The target is a peroxiredoxin family protein from Puia sp.

Target sequence: MGYVTHLIYTPLIAFMALAAETFAQGTPPPAAIMPDFTFRTAPGKTLTPADIPRDKPALIVFVDVDCDHCRQAVQEMNDSAVLLSRVHLYIASLAAAPQLKAFAGKYGPRLKAEWLSDPDARNMVRFNPVRYPAMFLYSPDKRLLDYEDNVETIFRIERSIRAFRRL

Starting minibinder: NEAAFDDDPAQLRLLTRAVREAFEASGVRFDAGYQVRFVRLQEENLDKFRRLAYRLYRASERGDEEEKDRVIREVLERFVAYLAAQAR

Backbone model:
């Protein structure tokens, strides 16, 4: 590929980067109803919203495997296994499946989670997680109970998990 | 041809790769937040971005650097506008 093209765009990209820091403060509200998605979990196997059991809330966490905050958040979750047994736990990333498996083994070996690779972002765009880690807590009825982004801990989500009462 | 290209599930990855390369060459990390927003822009404007991806593919195949620059500039300008619109 031609390297000349990159130099022509440098002022535009630099402007975008400065503006993006401002844009990050004004991120859109999280999806109030669990979006429709189809994650591939294994050859010939998928996960859709209908596959999530309705006996307890679902916690869907989006991580960037190259992000220090995400590593710390997963380690924090790994130490909170009793609390997290109260939810169906899913951890999704743009990382390819081998890289995500290595990340899971290193930082979350005790987590009982389904780890979801979405390298083309086809499913993650449904949630629009722009800052990472992003945590979406959904009721069994697929309504958003709580949302956090760009945090190293599960403290606020933890309170929402504990507060949940089946209706 | 263009119709066959449009059916290729990898077609839009070409644009994402080009945008990532432009960001990295400019010293800006193309992180997961940028990628998710860019893919969302593509999905909201699918016919347009399929045509841009095809133009980039053909320009790369022919070694047409001027057309590559035109396509990448148009893609980046649309991305900037999209990000700016979300901030309002």
């Amino acid at each position: 590929m031609g390297y000349v093209t990159h130099l022509i765009y440098t002022p535009l990209i630099a402007f975008m980067a400065l503006a993006a820091e401002t844009f990050a403060q004004g991120t859109p509200p999280p999806a109030a109803i669990m979006p429709d998605f189809t994650f591939r979990t294994a050859p010939g196997k998928t996960l859709t919203p209908a596959d999530i059991p309705r006996d307890k809330p679902a916690l869907i966490v989006f991580v960037d495997v190259d992000c220090d905050h995400c590593r710390q958040a997963v380690q924090e979750m790994n130490d909170s296994a009793v609390l997290l047994s109260r939810v169906h736990l899913y951890i999704a990333s743009l990382a390819a499946a081998p890289q995500l498996k290595a990340f899971a083994g290193k930082y979350g070996p005790r987590l009982k989670a389904e780890w979801l690779s979405d390298p083309d972002a086809r499913n993650m765009v449904r949630f629009n997680p722009v800052r990472y880690p992003a945590m979406f807590l959904y009721s069994p009825d697929k309504r958003l109970l709580d949302y956090e982004d760009n945090v190293e801990t599960i403290f606020r989500i933890e309170r929402s998990i504990r507060a949940f009462r089946r209706l | 041809n263009e119709a066959a290209f449009d059916d290729d599930p990898a077609q839009l990855r070409l644009l994402t790769r080009a945008v990532r390369e432009a960001f990295e060459a400019s010293g800006v990390r193309f992180d997961a937040g940028y990628q998710v927003r860019f893919v969302r822009l593509q999905e909201e404007n699918l016919d347009k971005f399929r045509r841009l991806a095809y133009r980039l593919y053909r320009a790369s195949e022919r070694g047409d650097e001027e057309e590559k620059d035109r396509v990448i500039r148009e893609v980046l300008e649309r991305f900037v506008a999209y990000l700016a619109a979300q901030a309002r």

Every structure and binding outcome described here was predicted by computer, and none was measured.

The first mutant, Ala22Ser/Arg40Phe, ranked far worse than the starting design and could not be placed reliably on the target. Binder Ala22, in helix 1, had only grazed target Tyr9 and Ile13, while Arg40, in helix 2, had rested against target Val125 and Asn128. Losing the better-connected arginine was the likelier cause, though the swaps were not separated.

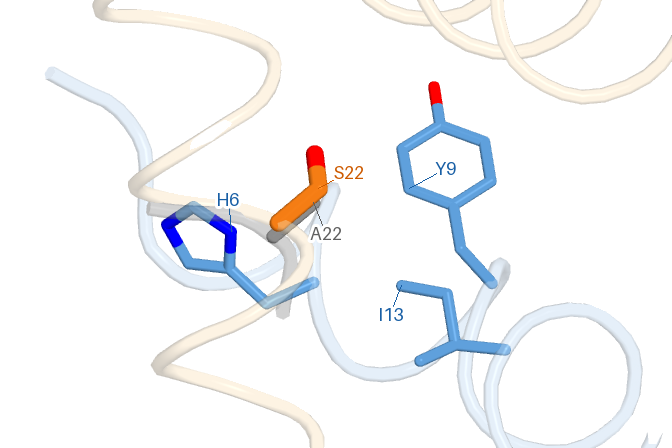
Ala22Ser overlaid on the earlier pose near target His6, Tyr9 and Ile13, with the old side chain gray, the new one orange and target residues blue. Only one of the repeated predictions is pictured each time, with dashes for its possible hydrogen bonds; the text counts only contacts that most of the models share.

Arg13Phe, in helix 1, ranked worse, and its binding position was uncertain. The arginine had formed a salt bridge with target Asp120. A phenyl ring cannot pair with a carboxylate, which suggested that the charge mattered.

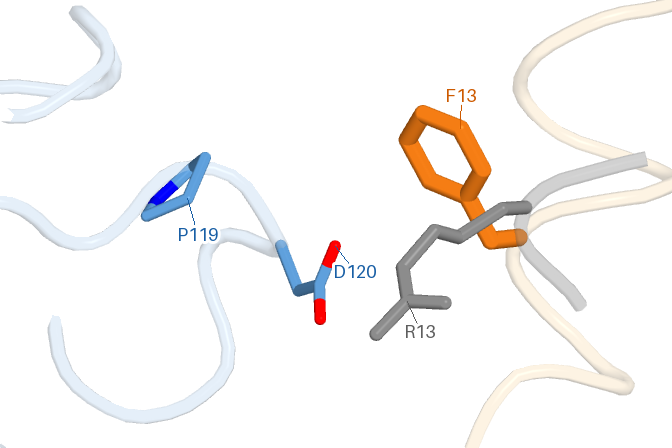
Arg13Phe beside target Pro119 and Asp120.

With Glu21His/Val80Phe, the ranking hardly moved. Position 21 went from brushing target His6 to making no consistent contact. In helix 4, Val80 had nestled against target Leu12, Phe15 and Met16, whereas the phenylalanine met Ile13 and Met16. Binder Phe23 and Leu83 lost touch with Met16, so the larger ring seemed to redistribute hydrophobic contact without improving it. The starting design stayed.

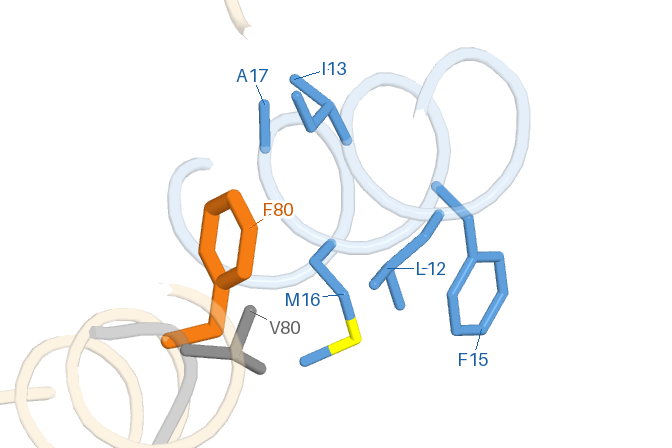
Val80Phe among target Leu12, Ile13, Phe15, Met16 and Ala17.

Ala84Glu ranked better and became the best design so far. The helix 4 alanine had scarcely reached target Phe23, but glutamate lay against both that ring and Phe15. Its methylene groups may have supplied the contact while its charged tip stayed in water.

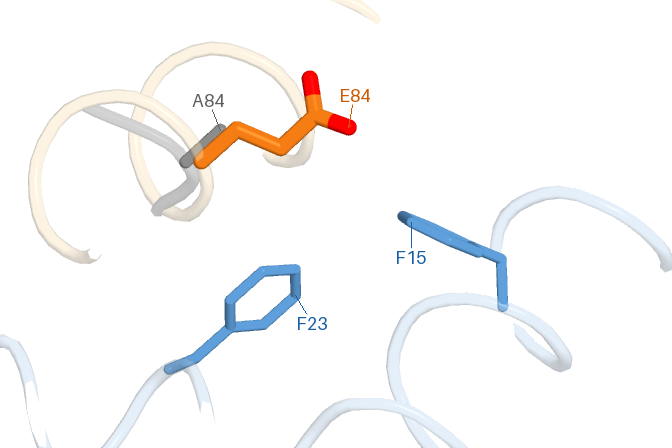
Ala84Glu with target Phe15 and Phe23.

Next came Ser26Tyr/Arg37Val, which ranked worse. In helix 1, tyrosine touched target Ile13 and Ala14 but gave up the serine's hydrogen bond to Thr10. In helix 2, position 37 traded target Val130 for Phe23. Binder Val28 also left target Ile13 and Ala17, and binder Tyr34 lost its hydrogen bond to the target's Met16 backbone. Either swap could have unsettled this region.

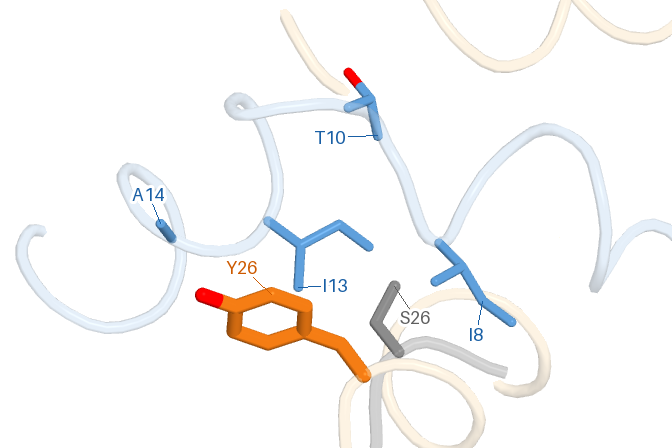
Ser26Tyr near target Ile8, Thr10, Ile13 and Ala14.

Arg13Lys/Glu84Leu also ranked worse. Lysine kept the salt bridge to target Asp120, but leucine only skimmed target Ala19, abandoning Phe15 and Phe23. Binder Leu83 lost target Phe23 as well, the Tyr34 hydrogen bond disappeared, and binder Glu43 lost a salt bridge to target Arg126. A greasier side chain had not bought more contact.

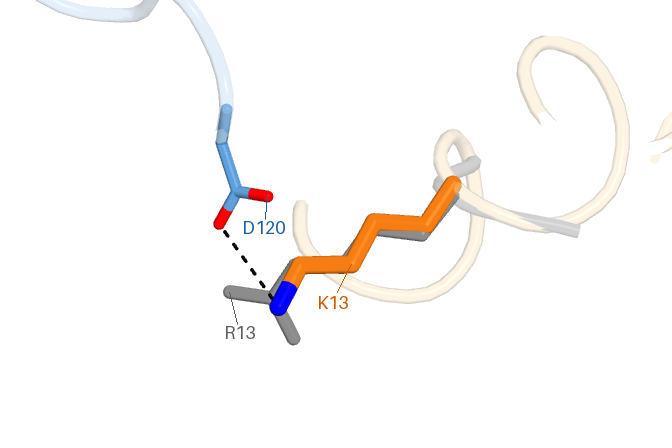
Arg13Lys facing target Asp120.

Pro9Asp left the ranking about level and was not kept. The proline, in helix 1, had made no lasting contact. Aspartate formed a salt bridge with target Arg122 but also sat near the negative Asp120, so attraction and repulsion may have canceled.

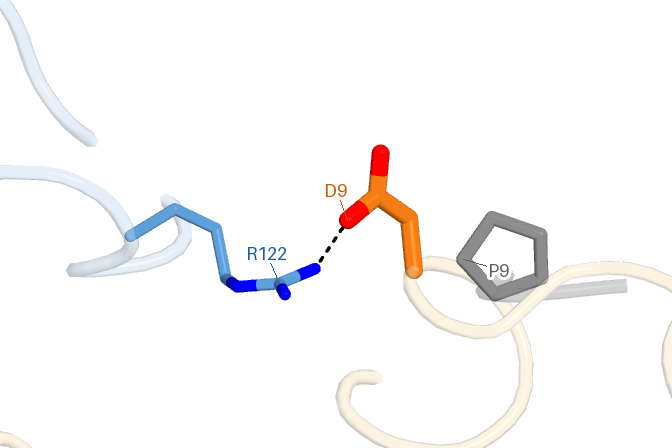
Pro9Asp next to target Arg122.

The Arg40Phe/Lys68Met mutant ranked far worse, with no dependable model of the complex. Binder Lys68, in helix 4, had leaned on target Tyr3, and Arg40 on Val125 and Asn128. Arg40Phe had now fared badly with different partners, strengthening the suspicion that a rigid ring could not replace a flexible, polar-tipped chain there.

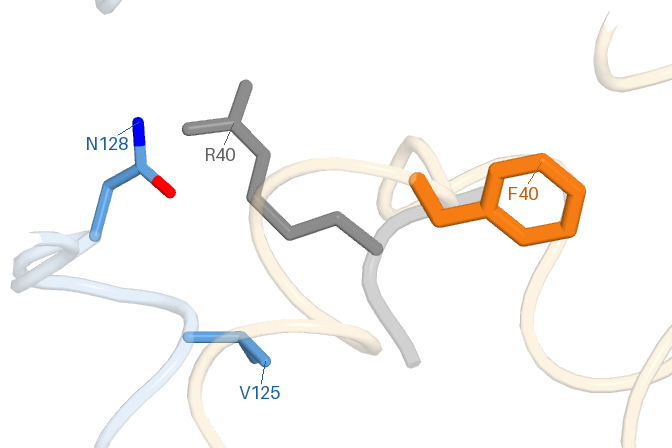
Arg40Phe overlaid on the earlier pose beside target Val125 and Asn128.

Gln35Arg, in helix 2, ranked about the same and was set aside. Like glutamine, arginine lay along target Leu94 and hydrogen bonded to the Pro119 backbone, as a long side chain with a donor tip can. Elsewhere contacts came and went: binder Tyr34 settled against target Met16, for example, while binder Ser26 lost its bond to target Thr10.

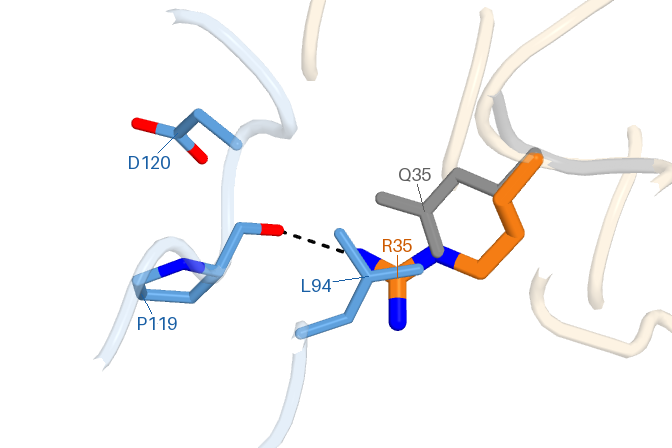
Gln35Arg with target Leu94, Pro119 and Asp120.

For Phe23Trp/Arg37Met, the ranking was far worse. The binder's own Phe23, in helix 1, had pressed against target Ile13 and Met16, but tryptophan held no consistent contact and the binder shifted. Methionine at 37, like valine earlier, met target Phe23 instead of Val130. Binder Ser26 and Tyr34 lost their hydrogen bonds too. An oversized ring, the missing arginine or both could have been responsible.

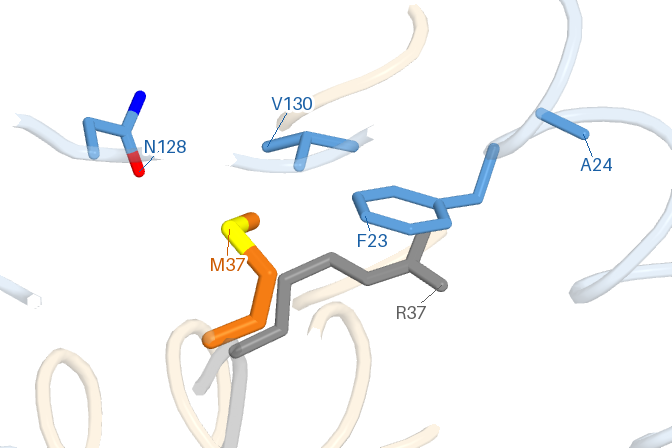
Arg37Met near target Phe23, Ala24, Asn128 and Val130.

Arg13Lys/Glu77Lys ranked worse. Lys13 again paired with target Asp120, and Lys77, in helix 4, rested on target Leu12, which the glutamate had hardly met. Those contacts did not explain the decline. Both mutants carrying Lys13 lost the bridge from binder Glu43 to target Arg126, hinting that lysine was an imperfect stand-in for arginine.

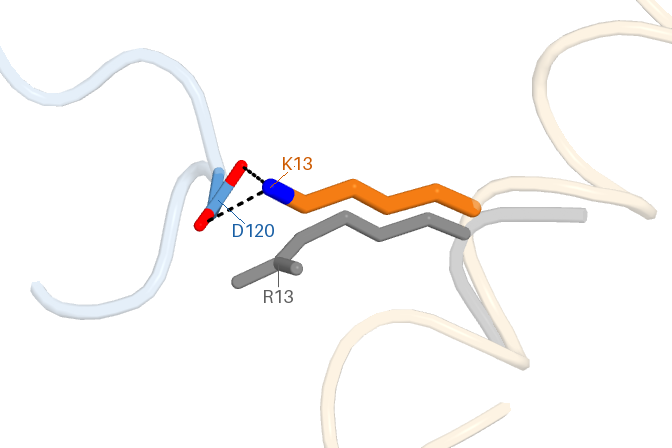
Arg13Lys alongside target Asp120.

Combining Arg13Val/Val80Asn gave a mutant that ranked far worse and had no reliable binding position. Valine removed the charge facing target Asp120, and asparagine put a polar amide where Val80 had met target Leu12, Phe15 and Met16. Both were plausible chemical mismatches.

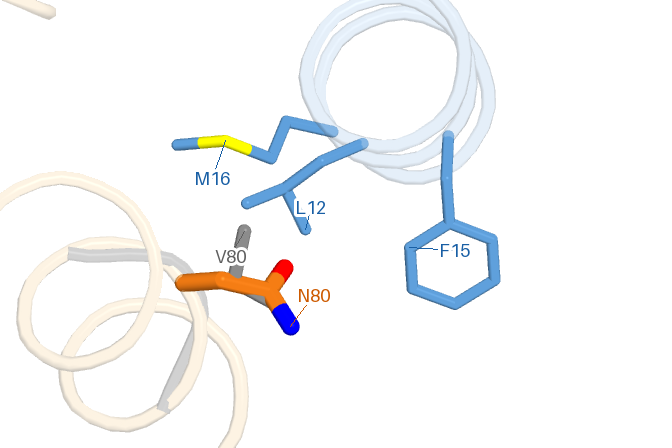
Val80Asn with target Leu12, Phe15 and Met16.

Ala25Pro/Phe79Glu likewise ranked far worse, leaving the complex poorly defined. Binder Ala25 had no regular target contact by then, but proline can disrupt a helix, here helix 1. In helix 4, glutamate replaced a ring that had covered target Met16, probably a poor place for a charge.

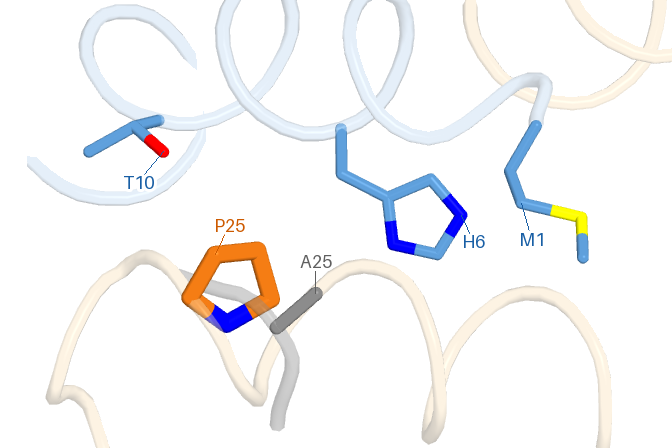
Ala25Pro near target Met1, His6 and Thr10.

The Asp31Gly/Arg73Leu pair ranked better, making it the best design so far. Loop position 31 only brushed target Asp64 before and after, though glycine removed a nearby like charge, and neighboring binder Ala32 gained a backbone hydrogen bond to Asp64. In helix 4, position 73 exchanged a hydrogen bond to the target's Ile8 backbone for nonpolar contact with Tyr9. Either change might have helped.

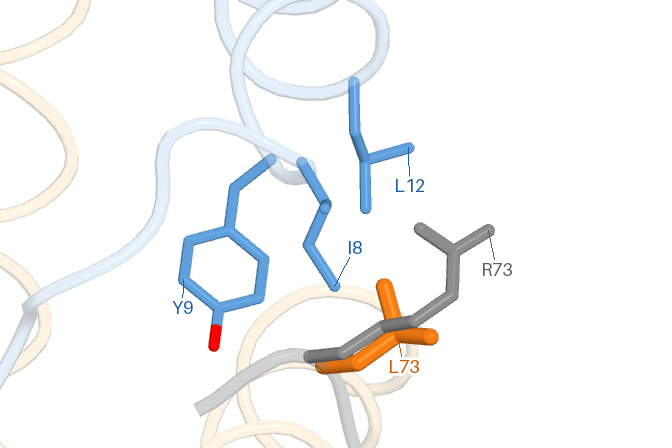
Arg73Leu beside target Ile8, Tyr9 and Leu12.

Pro9Asp/Ile72Thr ranked better still and was carried forward. Aspartate replaced the proline's backbone hydrogen bond to target Arg122 with a salt bridge, again close to Asp120. In helix 4, threonine kept the isoleucine's contact with target Tyr9. Binder Leu12 gained contact with target Arg122, and binder Tyr34 with target Met16. Since Pro9Asp alone had been neutral on an earlier design, the gain could have come from Thr72, the combination or the changed background.

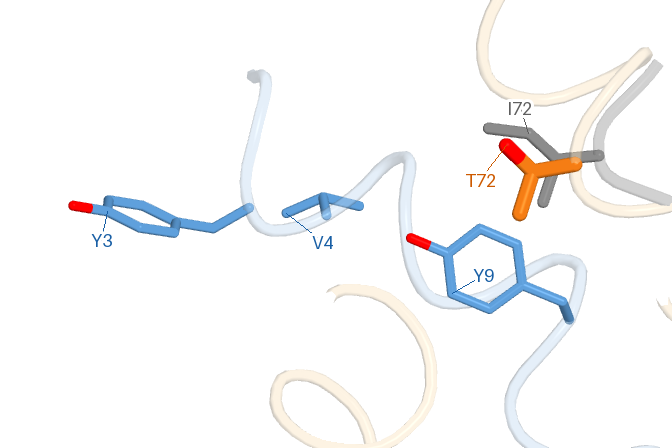
Ile72Thr near target Tyr3, Val4 and Tyr9.

Leu12Ile/Gly33Ala ranked about even and was not adopted. Isoleucine, in helix 1, leaned on target Arg122 just as leucine had. In helix 2, alanine's methyl group made firmer contact with target Tyr132 than glycine could, but binder Ala87 lost target Phe23, perhaps offsetting such small gains.

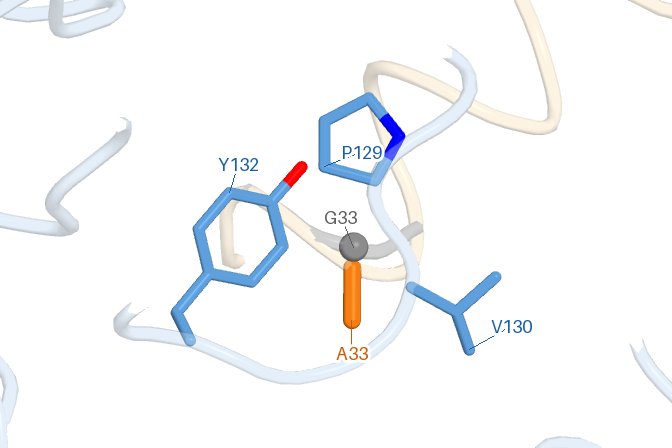
Gly33Ala with target Pro129, Val130 and Tyr132.

Asp8Glu/Val80Ala ranked far worse. Position 8, in helix 1, lost only a faint contact with target Arg122. Ala80 still reached target Leu12 and Met16 but not Phe15, while binder Tyr34 came away from target Met16 and binder Arg37 from target Val130. Phe80 had also missed Phe15 with no evident cost, so reduced hydrophobic bulk seemed the better explanation, although the swap was not tested alone.

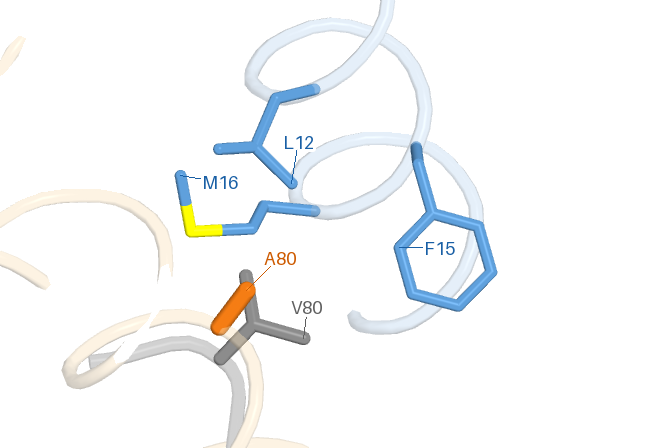
Val80Ala against target Leu12, Phe15 and Met16.

The best design overall carried Pro9Asp/Asp31Gly/Ile72Thr/Arg73Leu/Ala84Glu. It ranked far better than the start, with a confidently predicted interface.

Final sequence: NEAAFDDDDAQLRLLTRAVREAFEASGVRFGAGYQVRFVRLQEENLDKFRRLAYRLYRASERGDEEEKDRVTLEVLERFVAYLEAQAR

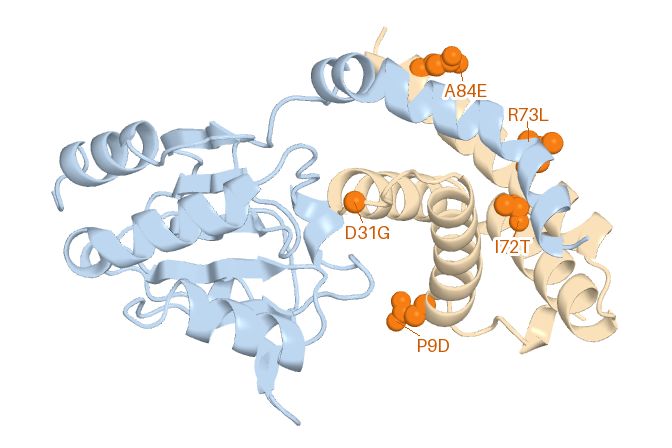
The final complex, with the target pale blue, the binder pale orange and side chains that differ from the start shown as orange spheres.

For this target, the predictions favored nonpolar cover for the helical stretch from Tyr9 to Phe23. Binder Phe23, Val28, Leu73, Leu76, Phe79, Val80 and Leu83 supplied it, with position 80 apparently needing a hydrophobe at least as large as valine. At the edges, they favored glutamate at 84 against target Phe23 and accommodated threonine at 72 and serine at 26, the latter bonded to target Thr10.

On the target's other patch, the favored design placed Arg13 opposite target Asp120, Asp9 and Glu43 opposite target Arg122, and Arg29 and the Ala32 backbone near target Asp64, with glycine at 31. Binder Val36 and Val39 covered target Val125, flanked by arginines at 37 and 40, while position 35 accepted glutamine or arginine.

The clearest predicted liability on its own was phenylalanine in place of Arg13. Paired swaps also argued, less directly, against replacing Arg37 or Arg40 with hydrophobes, enlarging binder residues 23 or 26, putting proline at 25, shrinking Val80, or making 79 or 80 polar.